Mutations in a minibinder against YtrA

The target was the HTH-type transcriptional repressor YtrA from Bacillota.

Target sequence: MQFDNSRPIYMQIMEFIKKQLARGELQPGQKIPSQREMAAELQVNPNTVQRAYREMETMGLLETLRGQGTFISNRPGLLQEIKVELAGSILKRFIVEMRSLGLSAVEIRNLVNQALDQEEEGKSCKAINPRGTCQPHW

Starting binder sequence: SEEEEEEEVLERVALRMLLVLMKMFGISPEAAKRYGKRMLDKYRKLAGGKSSEEAGEAMMVALFSVILDFLEEEDAQ

Structure prediction before any mutation:
Amino acid sequence: MQFDNSRPIYMQIMEFIKKQLARGELQPGQKIPSQREMAAELQVNPNTVQRAYREMETMGLLETLRGQGTFISNRPGLLQEIKVELAGSILKRFIVEMRSLGLSAVEIRNLVNQALDQEEEGKSCKAINPRGTCQPHW
Amino acid sequence: SEEEEEEEVLERVALRMLLVLMKMFGISPEAAKRYGKRMLDKYRKLAGGKSSEEAGEAMMVALFSVILDFLEEEDAQ
């Protein structure tokens, strides 16, 4: 795992774990590495991992069972909550970048709608090509 | 009951959506309540009669749609 120096490392550790959950590489209720093991695996200061784990416990994403270790919380809807949070983060970055190019919110919505419409047109057999067929070739 | 569990899950996911609006997009708690209700309404319209996988997609669409609604209304002021 490679860290972005422009953002706090503990937040990137949290994002790493959340993405593994969203991808199904980690499951609700699964035991995860201890703070020391995670720090060794990621080659980061143990205190940084400790902060990431505490933040996720406060959010209800992790549970530490005394004498047993740290686990992904096993509650209904956890994966949907994680996906909402990750999507929010991705959408914020997208919007910030589009705004930096001078686009208004209306223009951003229009561009997204146009891109989605072009994808639907590409799926339609009525999409035009030089021969009027459904096989758009070179 | 299954209905109570499903409603509890929807409430927790809705709360997470509200937190996204407030923390990531800087929406005030009062505005987040209004846009959060709009987001749930959009989600319910999109998710009606669909599989759980398609309902998850509806959730993301509803979230993005409301974020853009907020930004457009902010631009109009």
């Amino acid at each position: 795992m490679q860290f972005d120096n422009s953002r706090p490392i503990y937040m990137q550790i949290m994002e790493f774990i959340k993405k593994q959950l969203a991808r199904g590489e980690l499951q609700p209720g699964q035991k995860i590495p201890s703070q020391r093991e995670m720090a060794a695996e990621l080659q980061v200061n143990p205190n940084t991992v400790q902060r990431a784990y505490r933040e996720m416990e406060t959010m209800g994403l992790l549970e530490t069972l005394r004498g047993q270790g740290t686990f992904i919380s096993n509650r209904p809807g956890l994966l949907q909550e994680i996906k909402v949070e990750l999507a929010g983060s991705i959408l914020k970055r997208f919007i910030v970048e589009m705004r930096s190019l001078g686009l208004s919110a209306v223009e951003i919505r229009n561009l997204v709608n146009q891109a989605l419409d072009q994808e639907e047109e590409g799926k339609s057999c009525k999409a035009i090509n030089p021969r009027g067929t459904c096989q758009p070739h070179w | 009951s299954e209905e109570e569990e499903e409603e509890e899950v929807l409430e927790r996911v809705a709360l997470r959506m509200l937190l996204v609006l407030m923390k990531m997009f800087g929406i005030s708690p009062e505005a987040a309540k209004r846009y959060g209700k709009r987001m749930l309404d959009k989600y319910r319209k999109l998710a009606g009669g669909k599989s759980s996988e398609e309902a998850g997609e509806a959730m993301m669409v509803a979230l993005f749609s409301v974020i853009l609604d907020f930004l457009e209304e902010e631009d109009a002021q």

All structures were predicted, and every binding outcome was inferred from them without measurement.

The first variant, Leu10Ile/Leu21His/Leu68Met, was compared with the starting binder as the reference. Binder Leu10 and Leu21, in helix 1, had no steady target contacts, while Leu68, in helix 3, lay against target Arg109. These mutations produced weaker predicted binding and were discarded. The pose shifted: Ile10 met target Gln80, His21 hydrogen-bonded to the target's Gly88 backbone, and Met68 added target Ala105 and Ile108. Binder Met24 lost target Gly88 and Ser89, but the contacts did not clearly explain the decline.

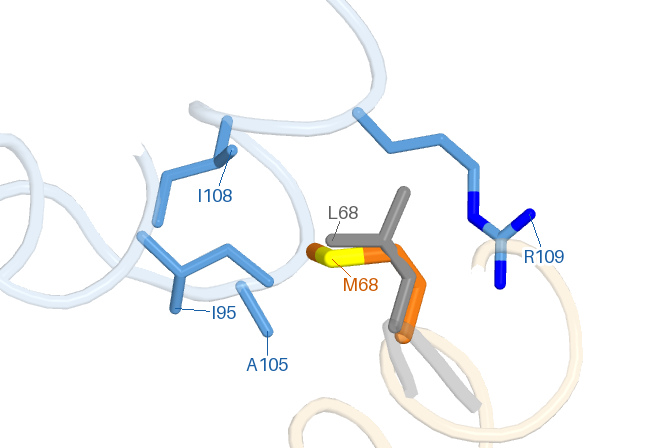
Leu68Met near target Ile95, Ala105, Ile108 and Arg109, with the old side chain gray, the new one orange and target residues blue. Throughout, dashed lines are the polar contacts of just the one model drawn; the description keeps to bonds found in a majority of the models.

Arg16Lys/Leu68Trp/Asp75Arg altered the contact with target Arg109 and two salt bridges, from Arg16 to target Glu81 and from Asp75 to target Arg99. After these mutations, the binder was predicted to hold the target far more loosely than the reference did. No reliable complex emerged. Reversing the charge at position 75 probably replaced attraction to Arg99 with repulsion, and tryptophan may have been too bulky.

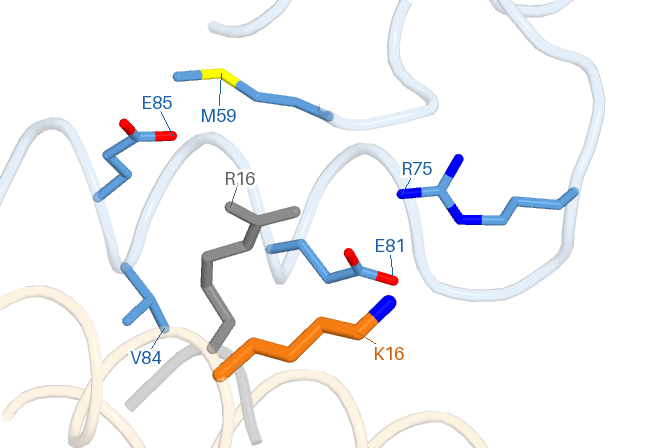
Arg16Lys overlaid on the reference pose, near target Arg75, Glu81, Val84 and Glu85.

In Phe25Tyr/Phe64Glu/Asp69Tyr, both original phenylalanines had contacted target Leu91, and Asp69 had paired with target Arg109. Judged against the reference, the modelled hold was much looser, and the binder could not be placed with confidence. Glutamate would put a charge against a hydrophobic surface, while tyrosine at 69 could not keep the salt bridge.

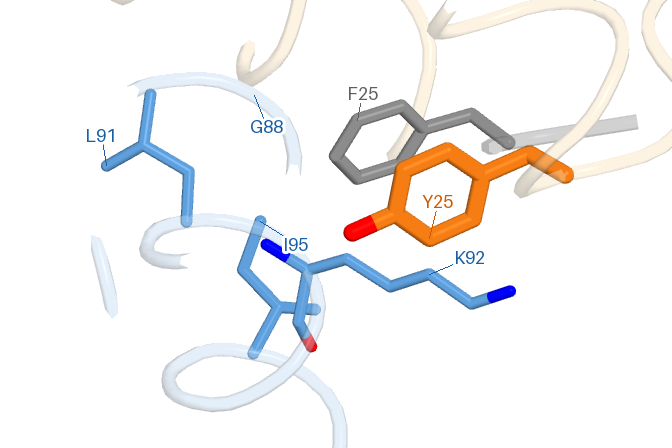
Phe25Tyr superimposed on the reference pose, with target Gly88, Leu91, Lys92 and Ile95.

Val9Leu/Phe64Leu/Glu72Leu replaced residues touching target Pro76, Leu91 and Arg109, respectively, the last through a salt bridge. In this variant, the predicted interaction was greatly weakened, leaving the pose uncertain. Losing the acid at 72 or the broad aromatic ring at 64 could have been responsible.

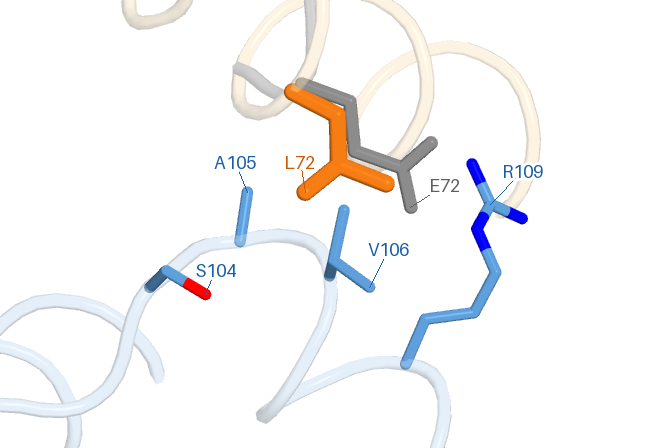
Glu72Leu overlaid on the reference pose, beside target Ala105, Val106 and Arg109.

Met17Pro/Val20Arg/Phe25Lys changed helix 1, where Met17 and Val20 had rested on target Val84, and Phe25 on target Leu91 and Lys92. The sequence containing these mutations was predicted to bind far more loosely, with no dependable binding mode. Proline probably disrupted the helix, and the new positive charges may have been repelled by Lys92.

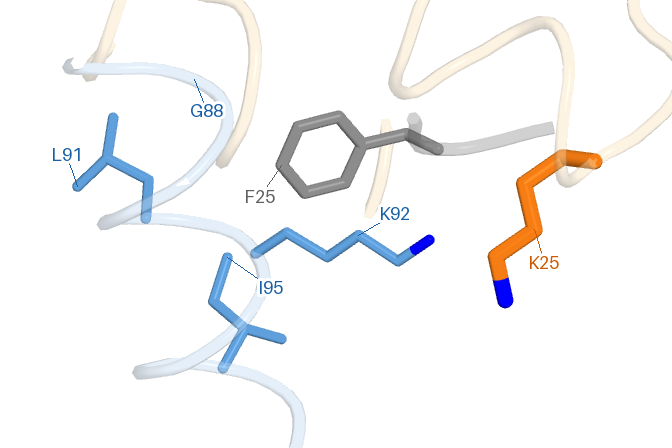
Phe25Lys superimposed on the reference pose, near target Leu91, Lys92 and Ile95.

Glu2Arg/Leu10Ile/Leu68Met changed two residues without steady target contacts and the leucine beside target Arg109. The combination produced tighter predicted binding and became the reference. Arg2 and Ile10 remained unengaged, whereas the long, flexible Met68 reached target Ala105 and Ile108 as well as Arg109. That wider packing may have helped. However, the first variant shared Ile10 and Met68, so the opposite outcomes pointed to His21 there or Arg2 here.

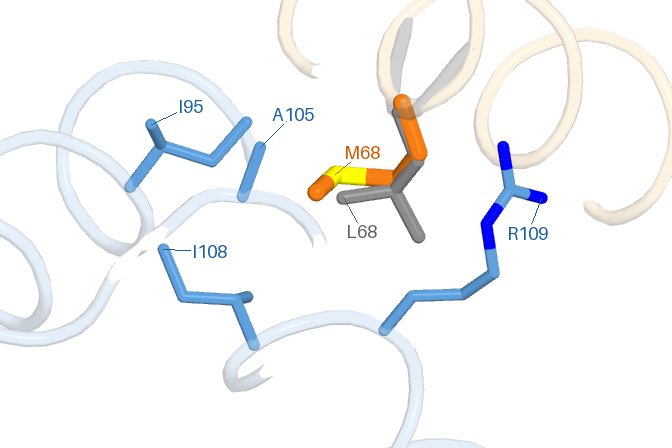
Leu68Met with target Ile95, Ala105, Ile108 and Arg109.

In Val20Ser/Gly56Val/Met60Ile, Val20 had lain against target Val84, Gly56 had grazed target Gln80, and Met60 had brushed target Lys83 and Ala87. After these mutations, the binder was predicted to hold on more tightly, and all were carried forward. In a shifted pose, Ser20 hydrogen-bonded to target Lys92, Val56 contacted target Gln80 and Lys83, and Ile60 settled on target Ala87. Binder Arg12 lost a salt bridge to target Glu81 but escaped the like charge of target Arg75. The branched side chains plausibly filled gaps along the target helix, although no mutation was tested alone.

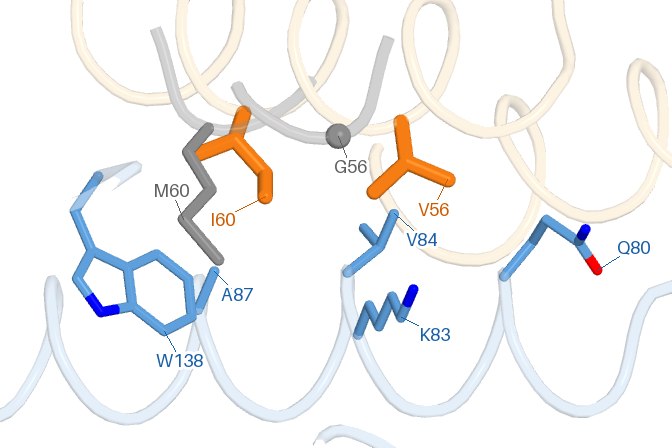
Met60Ile and Gly56Val near target Gln80, Lys83, Val84 and Ala87.

Ser20Asp/Val56Gly/Glu72Trp altered the serine bonded to target Lys92, the valine against target Gln80 and Lys83, and the glutamate paired with target Arg109. Relative to the reference, the computed hold was far looser. Asp20 made no steady contact despite its complementary charge, Gly56 only skimmed the surface, and Trp72 retained just target Val106. Since earlier references tolerated Gly56, the lost polar interactions probably contributed.

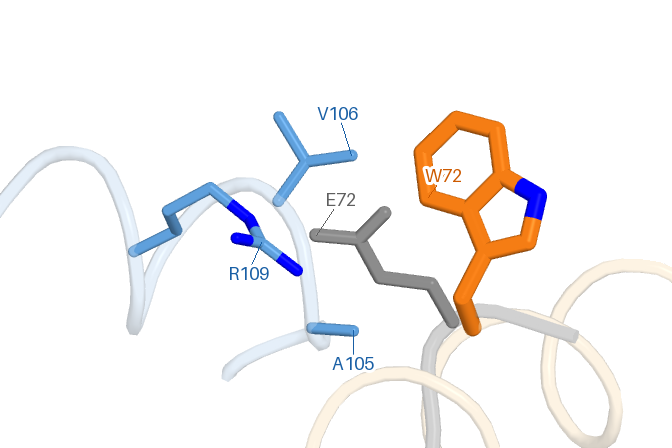
Glu72Trp beside target Ala105, Val106 and Arg109.

Ala14Thr/Ile60Val/Phe64Gln replaced a marginal contact with target Val84 and closer contacts with target Ala87 and Leu91, respectively. The predicted interaction was severely weakened, and no convincing complex formed. The shorter valine and polar glutamine likely left the hydrophobic surface poorly covered.

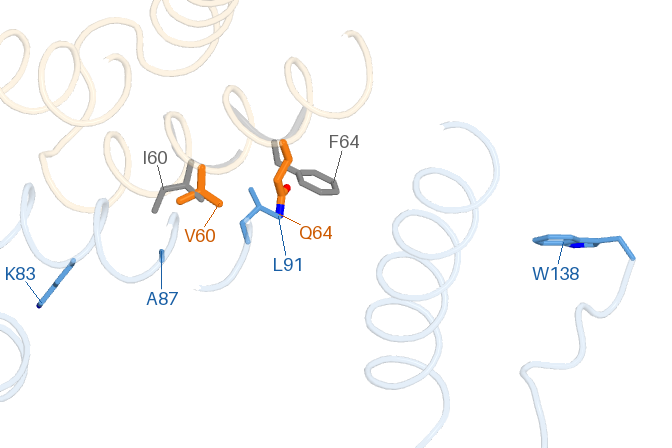
Ile60Val and Phe64Gln near target Lys83, Ala87 and Leu91.

In Val56Asn/Met68Trp/Asp75Trp, the original residues had engaged target Gln80 and Lys83, target Ala105, Ile108 and Arg109, and target Arg99, respectively. This sequence was expected to bind much more loosely, and its placement was unresolved. As in the second variant, bulk at 68 accompanied loss of the acid at 75, so their effects could not be separated.

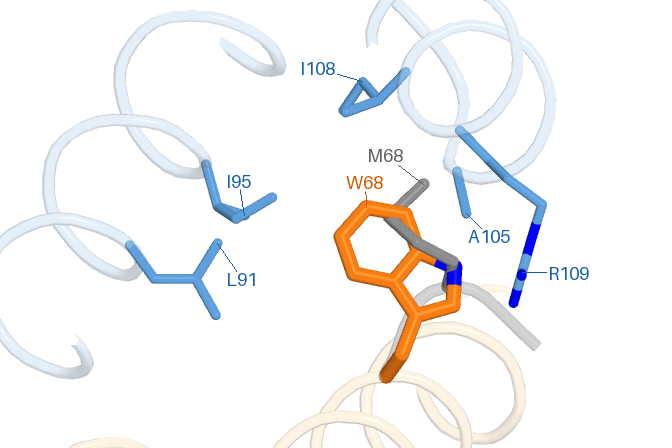
Met68Trp among target Ile95, Ala105, Ile108 and Arg109.

Glu6Ile/Ala14Lys/Phe64Asn changed Glu6, next to target Gln80, Ala14, at the edge of target Val84, and Phe64, against target Leu91. It produced far weaker predicted binding, without a trustworthy pose. A small polar asparagine was probably a poor partner for leucine, and lysine may have crowded position 14.

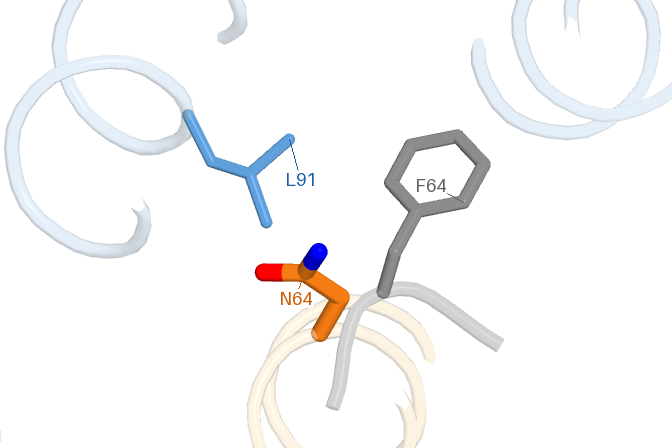
Phe64Asn beside target Leu91.

Leu63Ile/Phe64Tyr/Leu71Lys replaced two neighbors of target Leu91 and a leucine touching target Ile95. Afterward, the binder was predicted to hold on far more loosely, and its position was unclear. Even with the ring preserved at 64, the added hydroxyl and the charge at 71 may have been costly to bury.

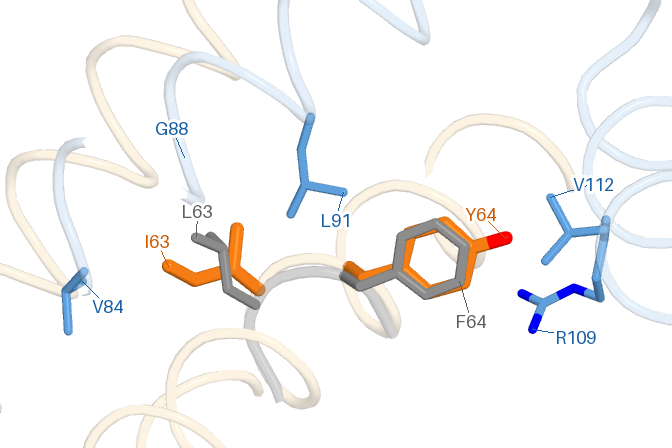
Phe64Tyr and Leu63Ile overlaid on the reference pose, near target Gly88, Leu91 and Val112.

Val56Ile/Met68Pro/Leu71Asn changed helix 3 at its contacts with target Gln80 and Lys83, target Ala105, Ile108 and Arg109, and target Ile95, respectively. Judged against the reference, the modelled hold was much looser, with no reliable arrangement of the chains. Proline likely distorted the helix, which would have masked any effect of the conservative change at 56.

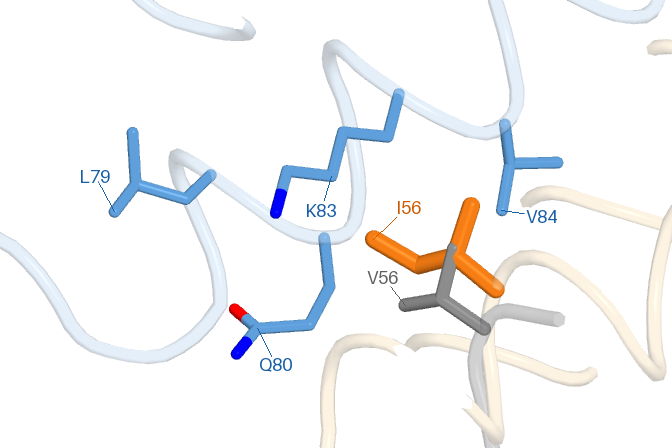
Val56Ile superimposed on the reference pose, with target Gln80, Lys83 and Val84.

In Met24His/Gly49Ser/Met68Leu, Met24 had touched target Lys92 and Val96, Gly49 sat in a loop without steady target contact, and Met68 had reached target Ala105, Ile108 and Arg109. The predicted interaction was essentially preserved, and the reference was retained. His24 kept the same partners, Ser49 stayed unengaged, and Leu68 contacted only Arg109. Methionine's extra reach therefore seemed dispensable here, unless the other mutations compensated.

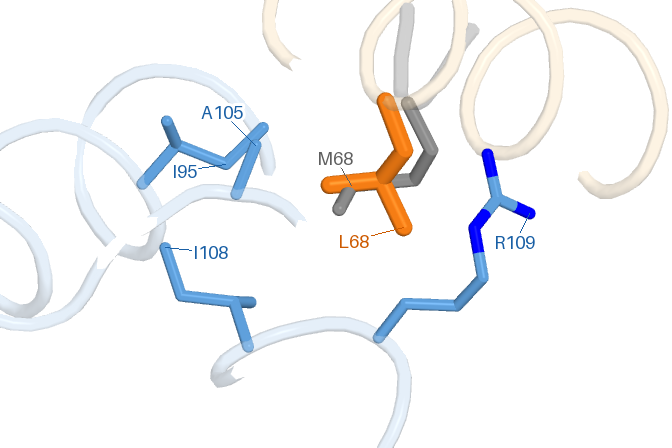
Met68Leu near target Ile95, Ala105, Ile108 and Arg109.

Ala14Val/Arg16Gly/Leu63Phe replaced Ala14, which brushed target Val84, Arg16, which brushed target Glu81 and Glu85, and Leu63, which lay against target Leu91. The sequence was predicted to bind far more loosely. Val14 and Gly16 had no steady contacts, Phe63 met target Gly88 instead of Leu91, and binder Met17 lost Gly88. The larger ring may have displaced helix 1, which glycine could also have destabilized.

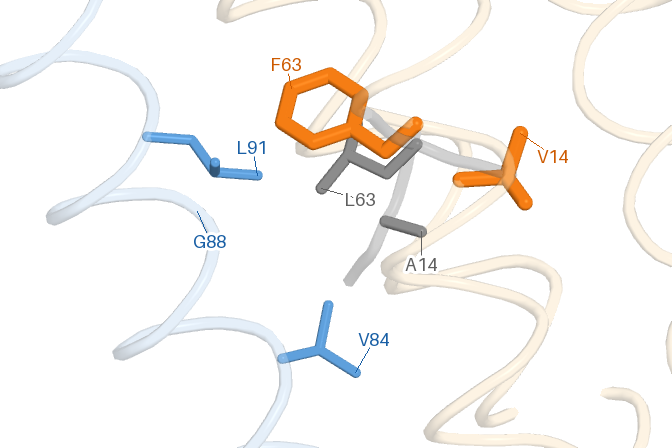
Leu63Phe and Ala14Val with target Val84, Gly88 and Leu91.

In Ala14Gly/Leu21His/Ile67Val, Ala14 had grazed target Val84, Leu21 now touched target Lys92 and Ile95, and Ile67 contacted target Ile95. These mutations produced tighter predicted binding and were kept. His21 hydrogen-bonded to the target backbone at Gly88 and Lys92, while Gly14 and Val67 made only light contact. Binder Arg16 regained its salt bridge to target Glu81, and Phe25 reached target Ile95 and Val96. His21 had also appeared in the weaker first variant, so any benefit probably depended on context, such as the shifted pose or room left by the smaller side chains.

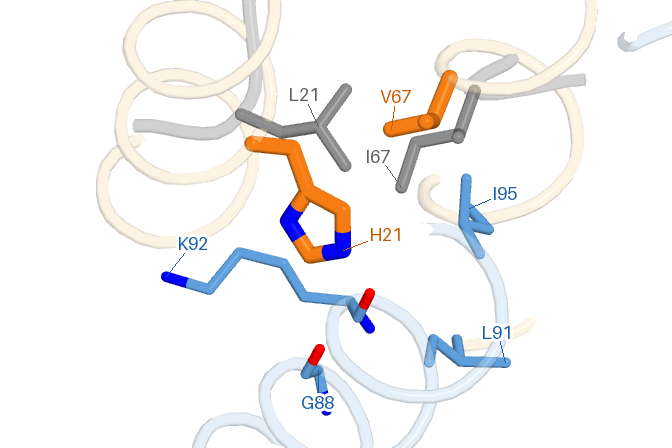
Leu21His and Ile67Val near target Gly88, Leu91, Lys92 and Ile95.

This last variant was the best overall, with a confidently modelled interface and far stronger predicted binding than the starting design. It carried Glu2Arg/Leu10Ile/Ala14Gly/Val20Ser/Leu21His/Gly56Val/Met60Ile/Ile67Val/Leu68Met.

Final binder sequence: SREEEEEEVIERVGLRMLLSHMKMFGISPEAAKRYGKRMLDKYRKLAGGKSSEEAVEAMIVALFSVVMDFLEEEDAQ

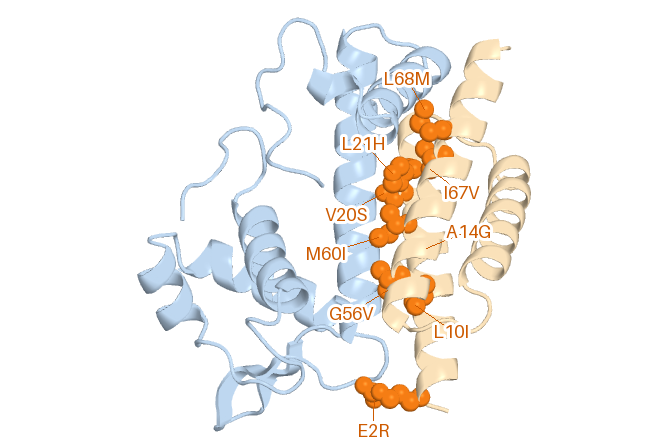
The final complex, with the target pale blue, the binder pale orange and side chains differing from the start as orange spheres.

The predictions favored two intact binder helices covering the target's Gln80 to Val96 stretch and reaching Arg109. Helix 3 supplied hydrophobic side chains: Val56 against target Gln80 and Val84, Ile60 against target Ala87, Phe64 against target Leu91 and Ile95, and methionine or leucine at 68. It ended in acids, with Asp69 and Glu72 pairing with target Arg109 and Asp75 with target Arg99. Helix 1 combined packing by Val13, Met17 and Phe25 with Arg16 opposite target Glu81, and with the neutral polar Ser20 and His21 near target Lys92 and Gly88.

The predictions disfavored replacing Phe64, removing those acids, introducing helical prolines, enlarging position 14, or placing tryptophan at 68 or polar residues at 71. Because every variant combined mutations, these preferences remained inferences about individual positions.